# Designing a nanobody against Lotharella Sm D2

This site on small nuclear ribonucleoprotein Sm D2 from Lotharella is mostly β-strand, with hydrophobic side chains lying among charged and polar ones. A binder has to cover the former without leaving the latter stranded away from water. All structures and binding effects here come from computation, not from experiment.

Target sequence: MDDNNSKFGSGPFILLKKSLTASAKIYVLTNDHHKFTGYLRSFDKHCNLIIENVTEIWHEKKKNNKKIITKEKYSPIIFLRGDTIIIVSKFHAN

Starting nanobody: QVQLVESGGGSVQAGGSLRLSCAASGRTSSIQAMAWFRQAPGKERENVAVIVGFGGVTYYAESVKGRFTISRDNAKNTVYLQMNSLKPEDTAVYYCAAASGPIRSLTEASDYDYWGQGTQVTVSS

A model of the two together, with the target as the first chain:
């Protein structure tokens, strides 16, 4: 079984094509554990993604008290390299 | 490495047009996105327009939508910014930028690896 997170592009092309056609919101998890949600504008054969109206969420630890802080950033348009992607899914998957 | 050279800046009256060019040379096959930024005196550098190397995707800052058009001539490795209906508020130094490394935000200057020297655009009322 392939558990390497460096593998990308081959599995999610059907989902990406459907999401692009439907203008559906997608969810992306990257290997630095950042989470992105937004609307897919384009992708290529390497699973590089262009996503619009993106919310990025990640967590940081404060070193003094081990408290986890949730960070959030909005970007009007982003480029994500396919080799950084762990998971792509529909944002509203039940 | 990549070198970027802008041209086409100058002075024009409000309502006029200018076309900026950005010629890229060097290892241009590594470029994933190119953009125009601008910086007015006393202000931070801001994104104006973006063009991505795949899918033909473009993006425009709200302040220039409908007036500016970014385009690319792949045979010449040149990106253009057609600026129509210019306003005094468009006065700035315009910079061409290119990204080849890991990028996240296409609208943030810190994600672009290569920069031109800038070209002055002045719009008088």
């Amino acid at each position: 079984m392939d558990d390497n997170n460096s593998k990308f592009g081959s599995g999610p092309f059907i989902l990406l094509k459907k999401s692009l056609t439907a203008s559906a919101k997608i969810y992306v998890l990257t290997n630095d554990h950042h989470k992105f949600t937004g609307y897919l504008r384009s992708f290529d054969k390497h699973c590089n993604l262009i996503i619009e109206n993106v919310t990025e969420i990640w967590h940081e630890k404060k070193k003094n008290n081990k408290k986890i802080i949730t960070k959030e950033k909005y970007s009007p348009i982003i480029f994500l390299r396919g080799d950084t992607i762990i998971i792509v899914s529909k944002f509203h998957a039940n | 490495q990549v070198q970027l050279v802008e041209s086409g800046g100058g002075s024009v009256q409000a309502g006029g047009s200018l076309r900026l060019s950005c010629a890229a040379s060097g290892r241009t096959s590594s470029i994933q996105a190119m953009a125009w930024f601008r910086q007015a005196p006393g202000k931070e550098r801001e994104n104006v327009a973006v063009i991505v190397g795949f899918g033909g995707v473009t993006y425009y800052a709200e302040s220039v939508k409908g007036r500016f058009t970014i385009s690319r001539d792949n045979a010449k490795n040149t990106v253009y910014l057609q600026m129509n209906s210019l306003k005094p508020e468009d006065t700035a130094v315009y910079y061409c930028a290119a990204a080849s490394g890991p990028i996240r935000s296409l609208t943030e200057a810190s994600d672009y690896d290569y920069w031109g020297q800038g070209t002055q655009v002045t719009v008088s009322s």

Residues are numbered sequentially along each chain, not by an antibody scheme. Each round changes the baseline, the best nanobody so far, and the changes are dropped unless the variant replaces it.

## Round 1: P102D, L106W

In CDR3, Pro102 grazes target Arg81, while Leu106 lies against target Ile77, Ile78 and Phe79 and shares a backbone hydrogen bond with Ile77. The variant, modelled in complex with the target, is seemingly a far weaker binder. No reliable pose emerges. Tryptophan may crowd the strand, though the two changes cannot be separated here.

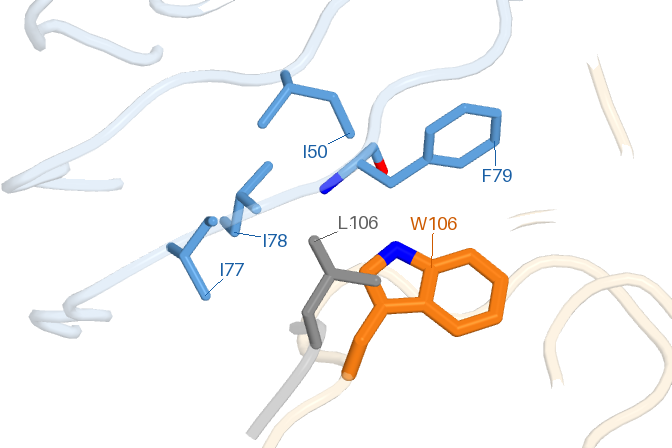
L106W beside target Ile77, Ile78 and Phe79, with the old side chain gray, the new one orange and target residues blue, as in all close-ups. Throughout, dashed lines are the polar contacts of just the one model drawn; the text follows the consensus of the predictions, so the two can differ.

## Round 2: V52D, G55T, T58I

In CDR2, Val52 contacts target Ile50 and Phe79, Gly55 skims target Ser42, and Thr58 makes a backbone hydrogen bond to target Arg41. These changes are expected to lower affinity sharply. The binder's placement becomes uncertain, perhaps because Asp52 brings charge against hydrophobic side chains.

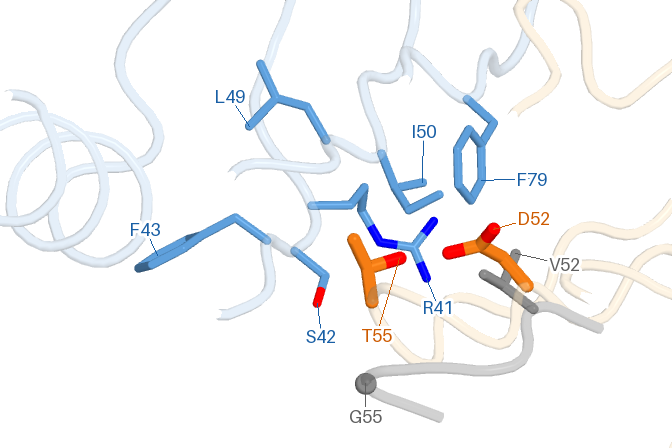
G55T and V52D, overlaid on the baseline pose near target Ser42, Ile50 and Phe79.

## Round 3: V57I, S105E

Val57 in CDR2 lightly touches target Arg41, Ser42, Ile50 and Ile77, and Ser105 in CDR3 brushes target Ser75, Ile77 and Ile78. With both changes, predicted affinity stays about where it was.

Ile57 rests on Arg41 and Ser42. Glu105 hydrogen-bonds to Ser75 and forms a salt bridge with target Lys73, but the binder's Glu108 loses its own bridge to that lysine. Glu105 also sits near the like charge of target Glu56, so gains and costs may cancel.

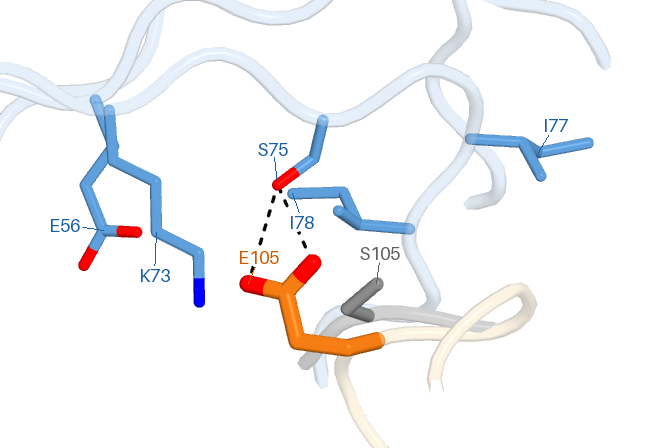
S105E among target Glu56, Lys73 and Ser75.

## Round 4: Q32F, L106G, T107D

Gln32 in CDR1 contacts target Phe79, Leu106 covers target residues 77–79, and Thr107 skims target Pro76 and Ile77. Owing to these changes, the modelled complex weakens greatly. Its geometry is unresolved. Glycine removes the leucine's hydrophobic cover and loosens the backbone, which could contribute.

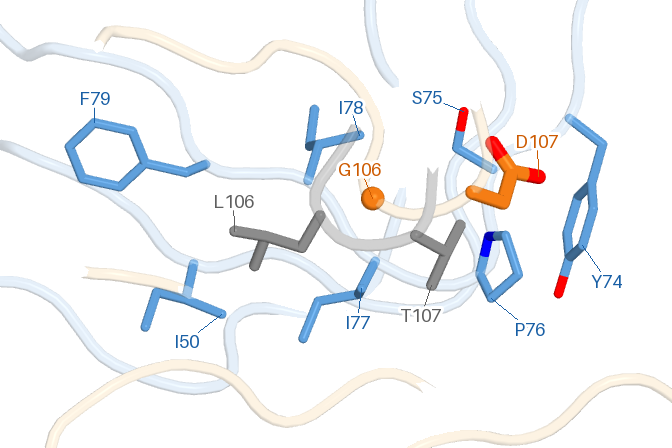
L106G and T107D along target Pro76 through Phe79.

## Round 5: V52T, G101M

Val52 touches target Ile50 and Phe79, while Gly101 in CDR3 has no lasting contact. The modelled variant is seemingly a stronger binder and becomes the baseline.

Thr52, similar to valine in shape, keeps only Ile50, and Met101 finds no steady partner. Elsewhere, binder Phe54, Val57 and Thr107 gain contact with target Leu49, Ile50 and Pro76 respectively, while Thr58 loses its hydrogen bond. The loops may settle better, but neither change's contacts explain the gain.

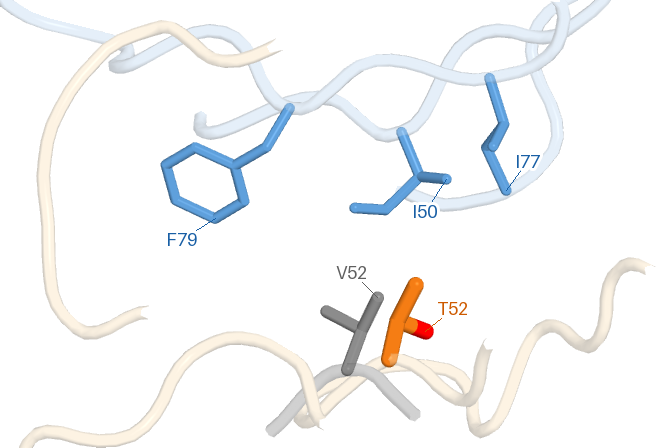
V52T near target Ile50, Ile77 and Phe79.

## Round 6: F54A, V57L, S105E

Phe54 in CDR2 spans target Ser42 to Asp44, Asn48 to Ile50, and Phe79. Val57 meets target Arg41 and Ile50, and Ser105 remains in light contact near target Ser75. The changes are expected to lower affinity substantially. No dependable pose is found. Since S105E was tolerated earlier, suspicion falls on CDR2, where alanine would leave a broad patch uncovered.

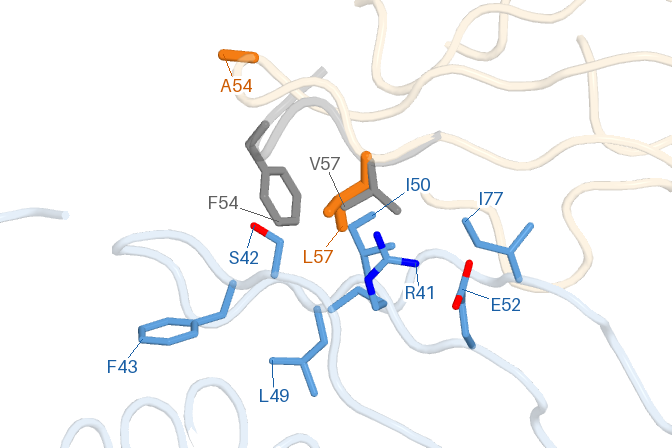
V57L and F54A, overlaid on the baseline pose by target Arg41, Phe43 and Ile50.

## Round 7: Y59K, L106I

Tyr59 in CDR2 lies against target Pro76 and Ile77, and Leu106 runs along target residues 77–79. With these changes, predicted affinity falls steeply.

Lys59 keeps both contacts and adds a salt bridge to target Glu52 and a hydrogen bond to target Asn53. Ile106, however, touches only Ile77 and loses the backbone hydrogen bond. Branching near the backbone may disturb the strand pairing, a loss the new polar contacts apparently cannot repay.

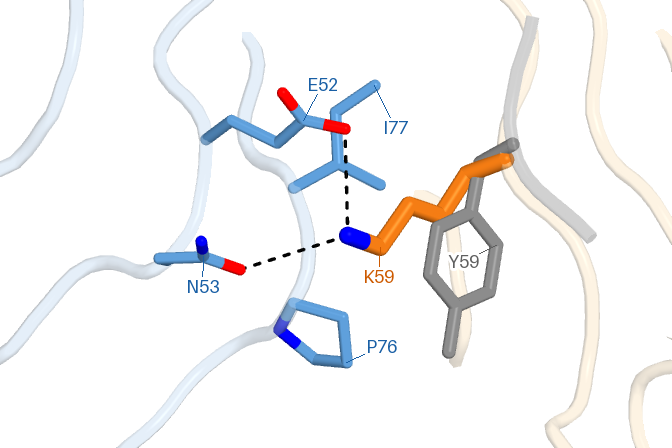
Y59K with target Glu52, Asn53, Pro76 and Ile77.

## Round 8: G55F, S105D

Gly55 just reaches target Ser42, and Ser105 grazes target Ser75, Ile77 and Ile78. Owing to the pair, the computed complex weakens drastically. There is no trustworthy pose to inspect. The CDR2 loop may need glycine's flexibility, or Asp105 may be repelled by target Glu56.

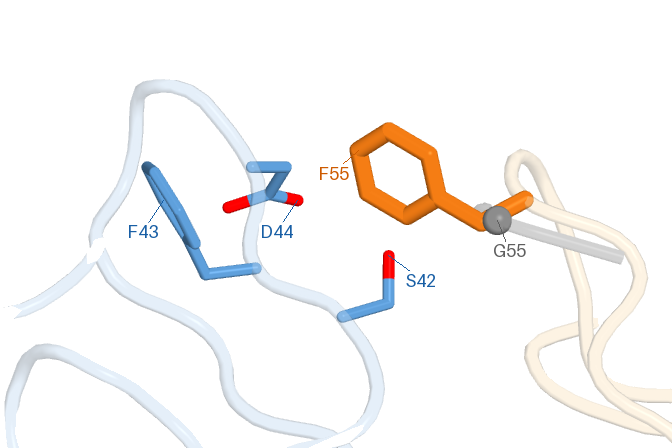
G55F, overlaid on the baseline pose beside target Ser42, Phe43 and Asp44.

## Round 9: F54S, L106K

Phe54 covers the patch around target Phe43 and Ile50, and Leu106 the stretch around target Ile78. The modelled variant is seemingly a much weaker binder. It has no well-defined placement, plausibly because two hydrophobic contacts turn polar at once.

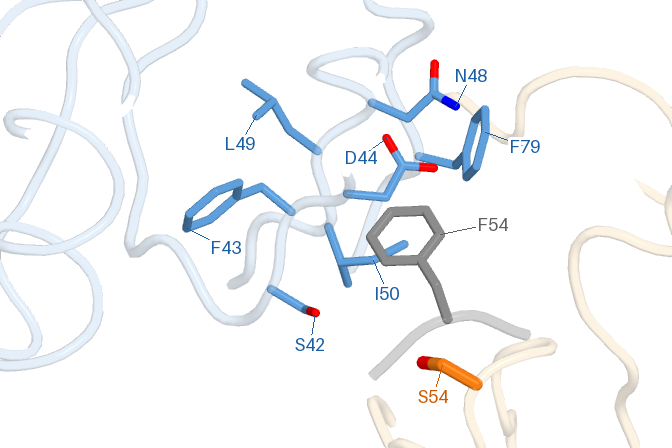
F54S, overlaid on the baseline pose near target Phe43, Ile50 and Phe79.

## Round 10: F54V, P102D

Phe54 again starts on its broad patch, and Pro102 at the edge of target Arg81. The changes are expected to raise affinity, and both enter the baseline.

Val54 retains target Ser42, Phe43, Asp44 and Ile50, so an aromatic ring appears unnecessary. Asp102 only grazes Arg81, with no salt bridge, though their opposite charges may help. The contacts do not reveal the source of the gain. Tolerance of P102D here points to L106W as the likelier problem in round 1.

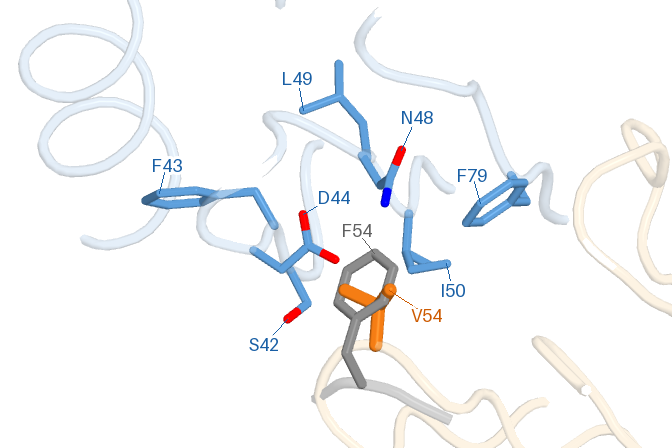
F54V facing target Ser42, Phe43, Asp44 and Ile50.

## Round 11: T58D, M101G

Thr58 is in slight contact with target Arg41, and Met101 now rests against target Phe79 and Arg81. With these changes, predicted affinity falls.

Asp58 makes a backbone hydrogen bond to Arg41 and binder Val54 reaches Phe79, but Gly101 hardly meets either former partner. Losing methionine's flexible nonpolar cover probably outweighs the gains.

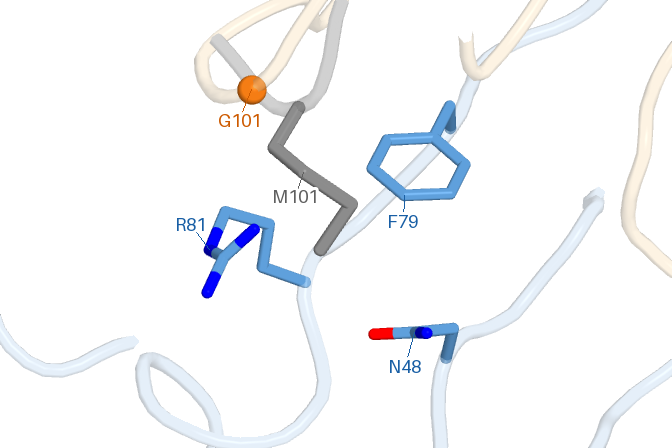
M101G near target Asn48, Phe79 and Arg81.

## Round 12: Q32I, V54I, I103A

Gln32 and CDR3's Ile103 both touch target Phe79, while Val54 meets target Ser42 to Asp44 and Ile50. Owing to the three changes, the modelled complex strengthens, and all are carried forward.

Ile32 offers Phe79 a wholly nonpolar partner, whereas Ala103 largely withdraws from it. Ile54 trades Ser42 for target Asn48, and binder Ser105 gains a hydrogen bond to target Ser75. Better hydrophobic fit is plausible, though no single change can be credited.

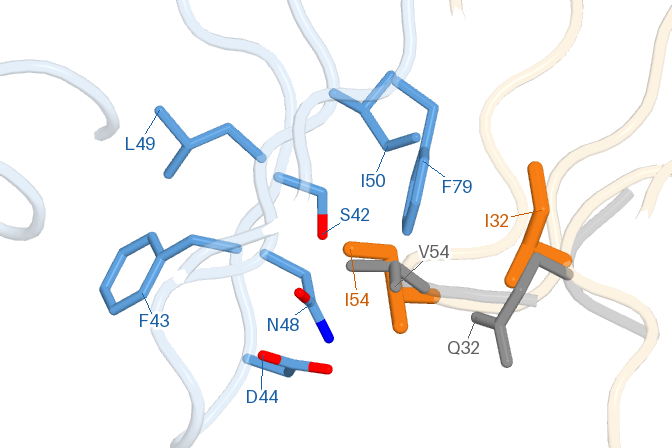
V54I and Q32I with target Phe43, Asn48, Ile50 and Phe79.

## Round 13: S30G, I32V

In CDR1, Ser30 has no steady partner and Ile32 touches target Phe79. The modelled variant is seemingly no different as a binder, so the baseline stands. Gly30 stays clear of the target and Val32 still reaches Phe79, suggesting that either branched side chain suffices.

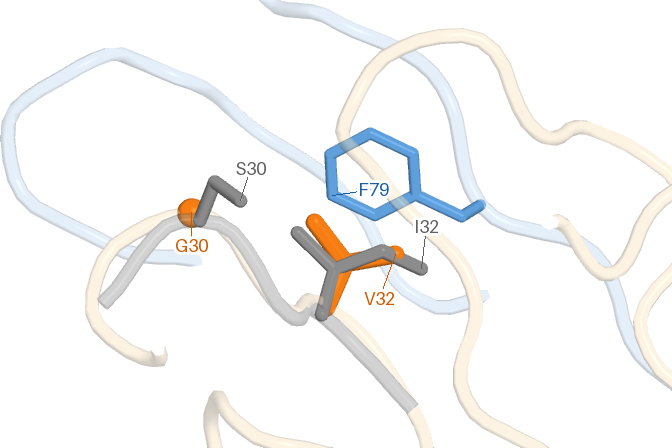
I32V and S30G, shown with target Phe79.

## Round 14: R104K, L106F

Arg104 in CDR3 forms salt bridges with target Asp32 and Glu56, contacts target Phe36 and Leu80, and shares a backbone hydrogen bond with target Phe79. Leu106 covers target residues 77–79. The changes are expected to lower affinity.

Both backbone bonds survive, but Lys104 loses Asp32 and Leu80, Phe106 swaps Ile78 for target Ile50, and binder Ser105 loses its hydrogen bond. Arginine's broad guanidinium group probably spans the two acids better than lysine's single amine.

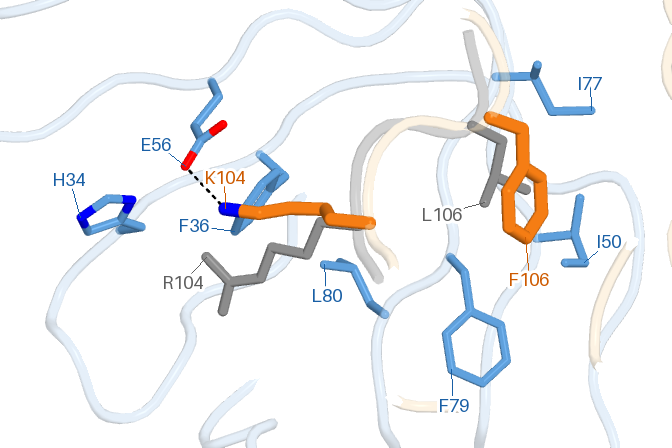
R104K and L106F among target Phe36, Glu56, Ile77 and Phe79.

## Round 15: I32Q, L106Y

Ile32 and Leu106 both contact target Phe79, with the leucine also covering target Ile77 and Ile78. With these changes, predicted affinity drops sharply. The pose is unreliable. Earlier baselines accommodated Gln32, so tyrosine's bulk and hydroxyl are the likelier cause.

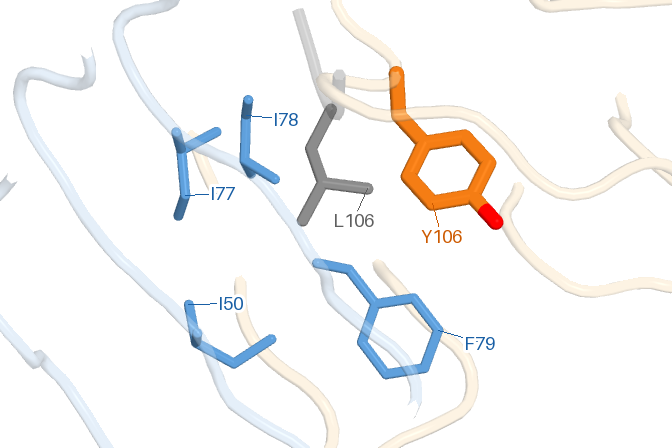
L106Y beside target Ile50, Ile77, Ile78 and Phe79.

## Round 16: I54H, Y59R, L106F

Ile54 touches target Phe43, Asp44, Asn48 and Ile50, Tyr59 meets target Pro76 and Ile77, and Leu106 lines the adjoining stretch. Owing to these changes, the modelled complex weakens severely. No clear arrangement emerges. Phe106 allowed a pose in round 14, so the added polarity at 54 and 59 may matter.

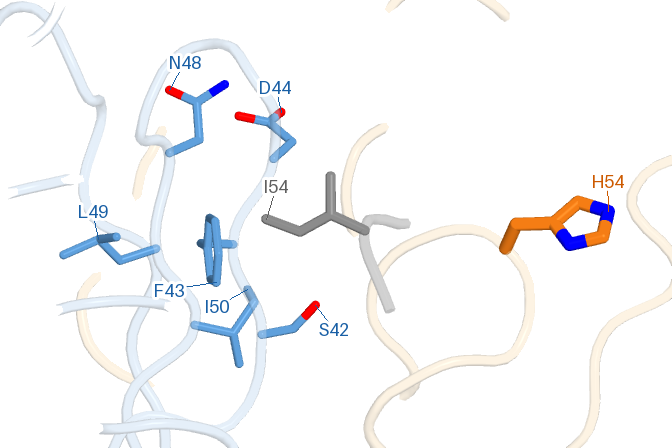
I54H, overlaid on the baseline pose near target Phe43, Asp44, Asn48 and Ile50.

## Round 17: T52R, I54V, L106N

Thr52 and Ile54 both contact target Ile50, and Leu106 covers target residues 77–79. The modelled variant is seemingly a far weaker binder. Its placement is uncertain. Val54 served an earlier baseline, which implicates the long, charged Arg52 or the polar Asn106.

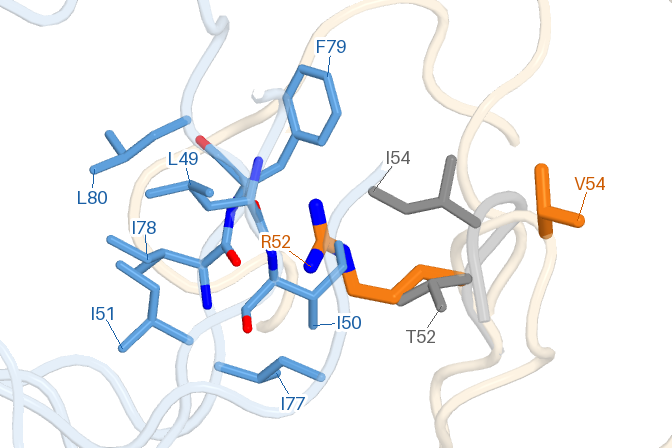
I54V and T52R, overlaid on the baseline pose near target Leu49, Ile50 and Phe79.

## Round 18: G53A, D111E

Neither Gly53 in CDR2 nor Asp111 in CDR3 has a lasting target contact. The changes are expected to leave affinity essentially intact, and the baseline is kept. Both new residues also stay off the target, which probably explains the tolerance.

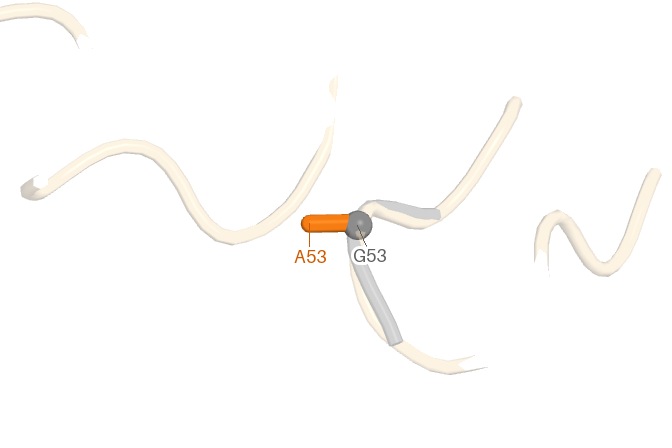
G53A, with no target residue near enough to draw.

## Round 19: T58P, Y59W, L106E

Thr58 now brushes target Glu52, Tyr59 lies against target Pro76 and Ile77, and Leu106 covers target residues 77–79. With these changes, predicted affinity falls a long way. No convincing pose remains. Glutamate would put charge on a hydrophobic surface, and proline may distort CDR2.

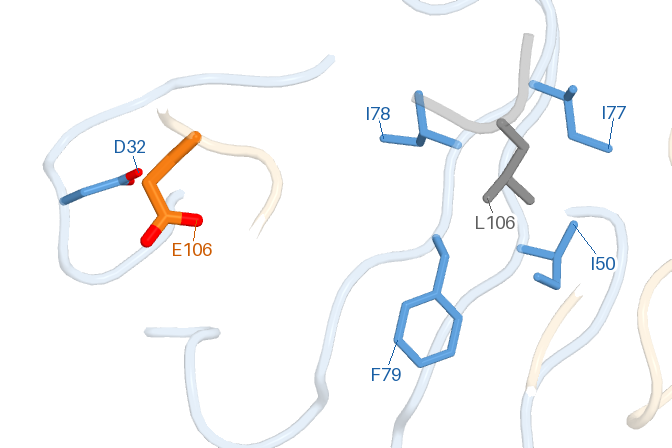
L106E, overlaid on the baseline pose by target Ile77, Ile78 and Phe79.

## The resulting design

The best design is the round 12 variant, carrying Q32I, V52T, F54I, G101M, P102D and I103A. It has a confidently modelled interface and is predicted to bind far better than the start.

Final nanobody: QVQLVESGGGSVQAGGSLRLSCAASGRTSSIIAMAWFRQAPGKERENVAVITGIGGVTYYAESVKGRFTISRDNAKNTVYLQMNSLKPEDTAVYYCAAASMDARSLTEASDYDYWGQGTQVTVSS

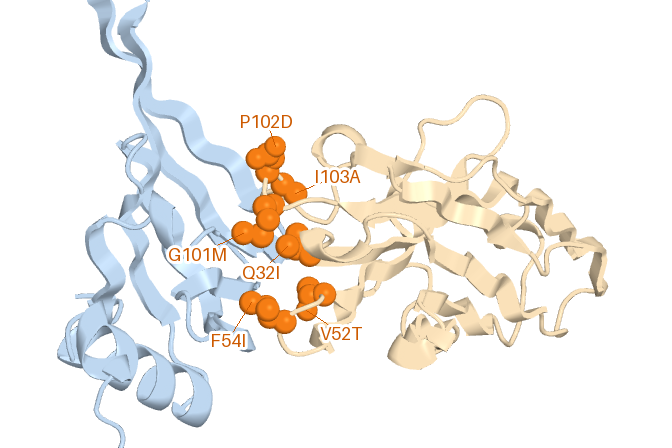
The whole final complex, with the target pale blue, the binder pale orange and side chains that differ from the start as orange spheres.

## What this target wants

The predictions favor a CDR3 whose backbone pairs with target Ile77 and Phe79 through binder Leu106 and Arg104. Leucine appears to be the best fit at 106: every variant replacing it fares worse, although each carries other changes too. Arginine at 104 reaches both target Asp32 and Glu56, while binder Ser105 and Glu108 engage target Ser75 and Lys73.

Around this pairing, the models favor moderately sized nonpolar cover. That means isoleucine or valine at binder positions 32 and 54, for target Phe79 and the Phe43–Ile50 patch respectively, and Met101 against target Phe79 and Arg81. Compact Thr52 and Val57 suit target Ile50, and Tyr59 covers target Pro76 and Ile77.

Subject to the same caution about combined changes, the predictions argue against charge at binder position 52, tiny or polar residues at 54, and replacing Gly55 or Leu106. Extra salt bridges at the rim appear to be a poor trade for hydrophobic contact and backbone pairing at the center.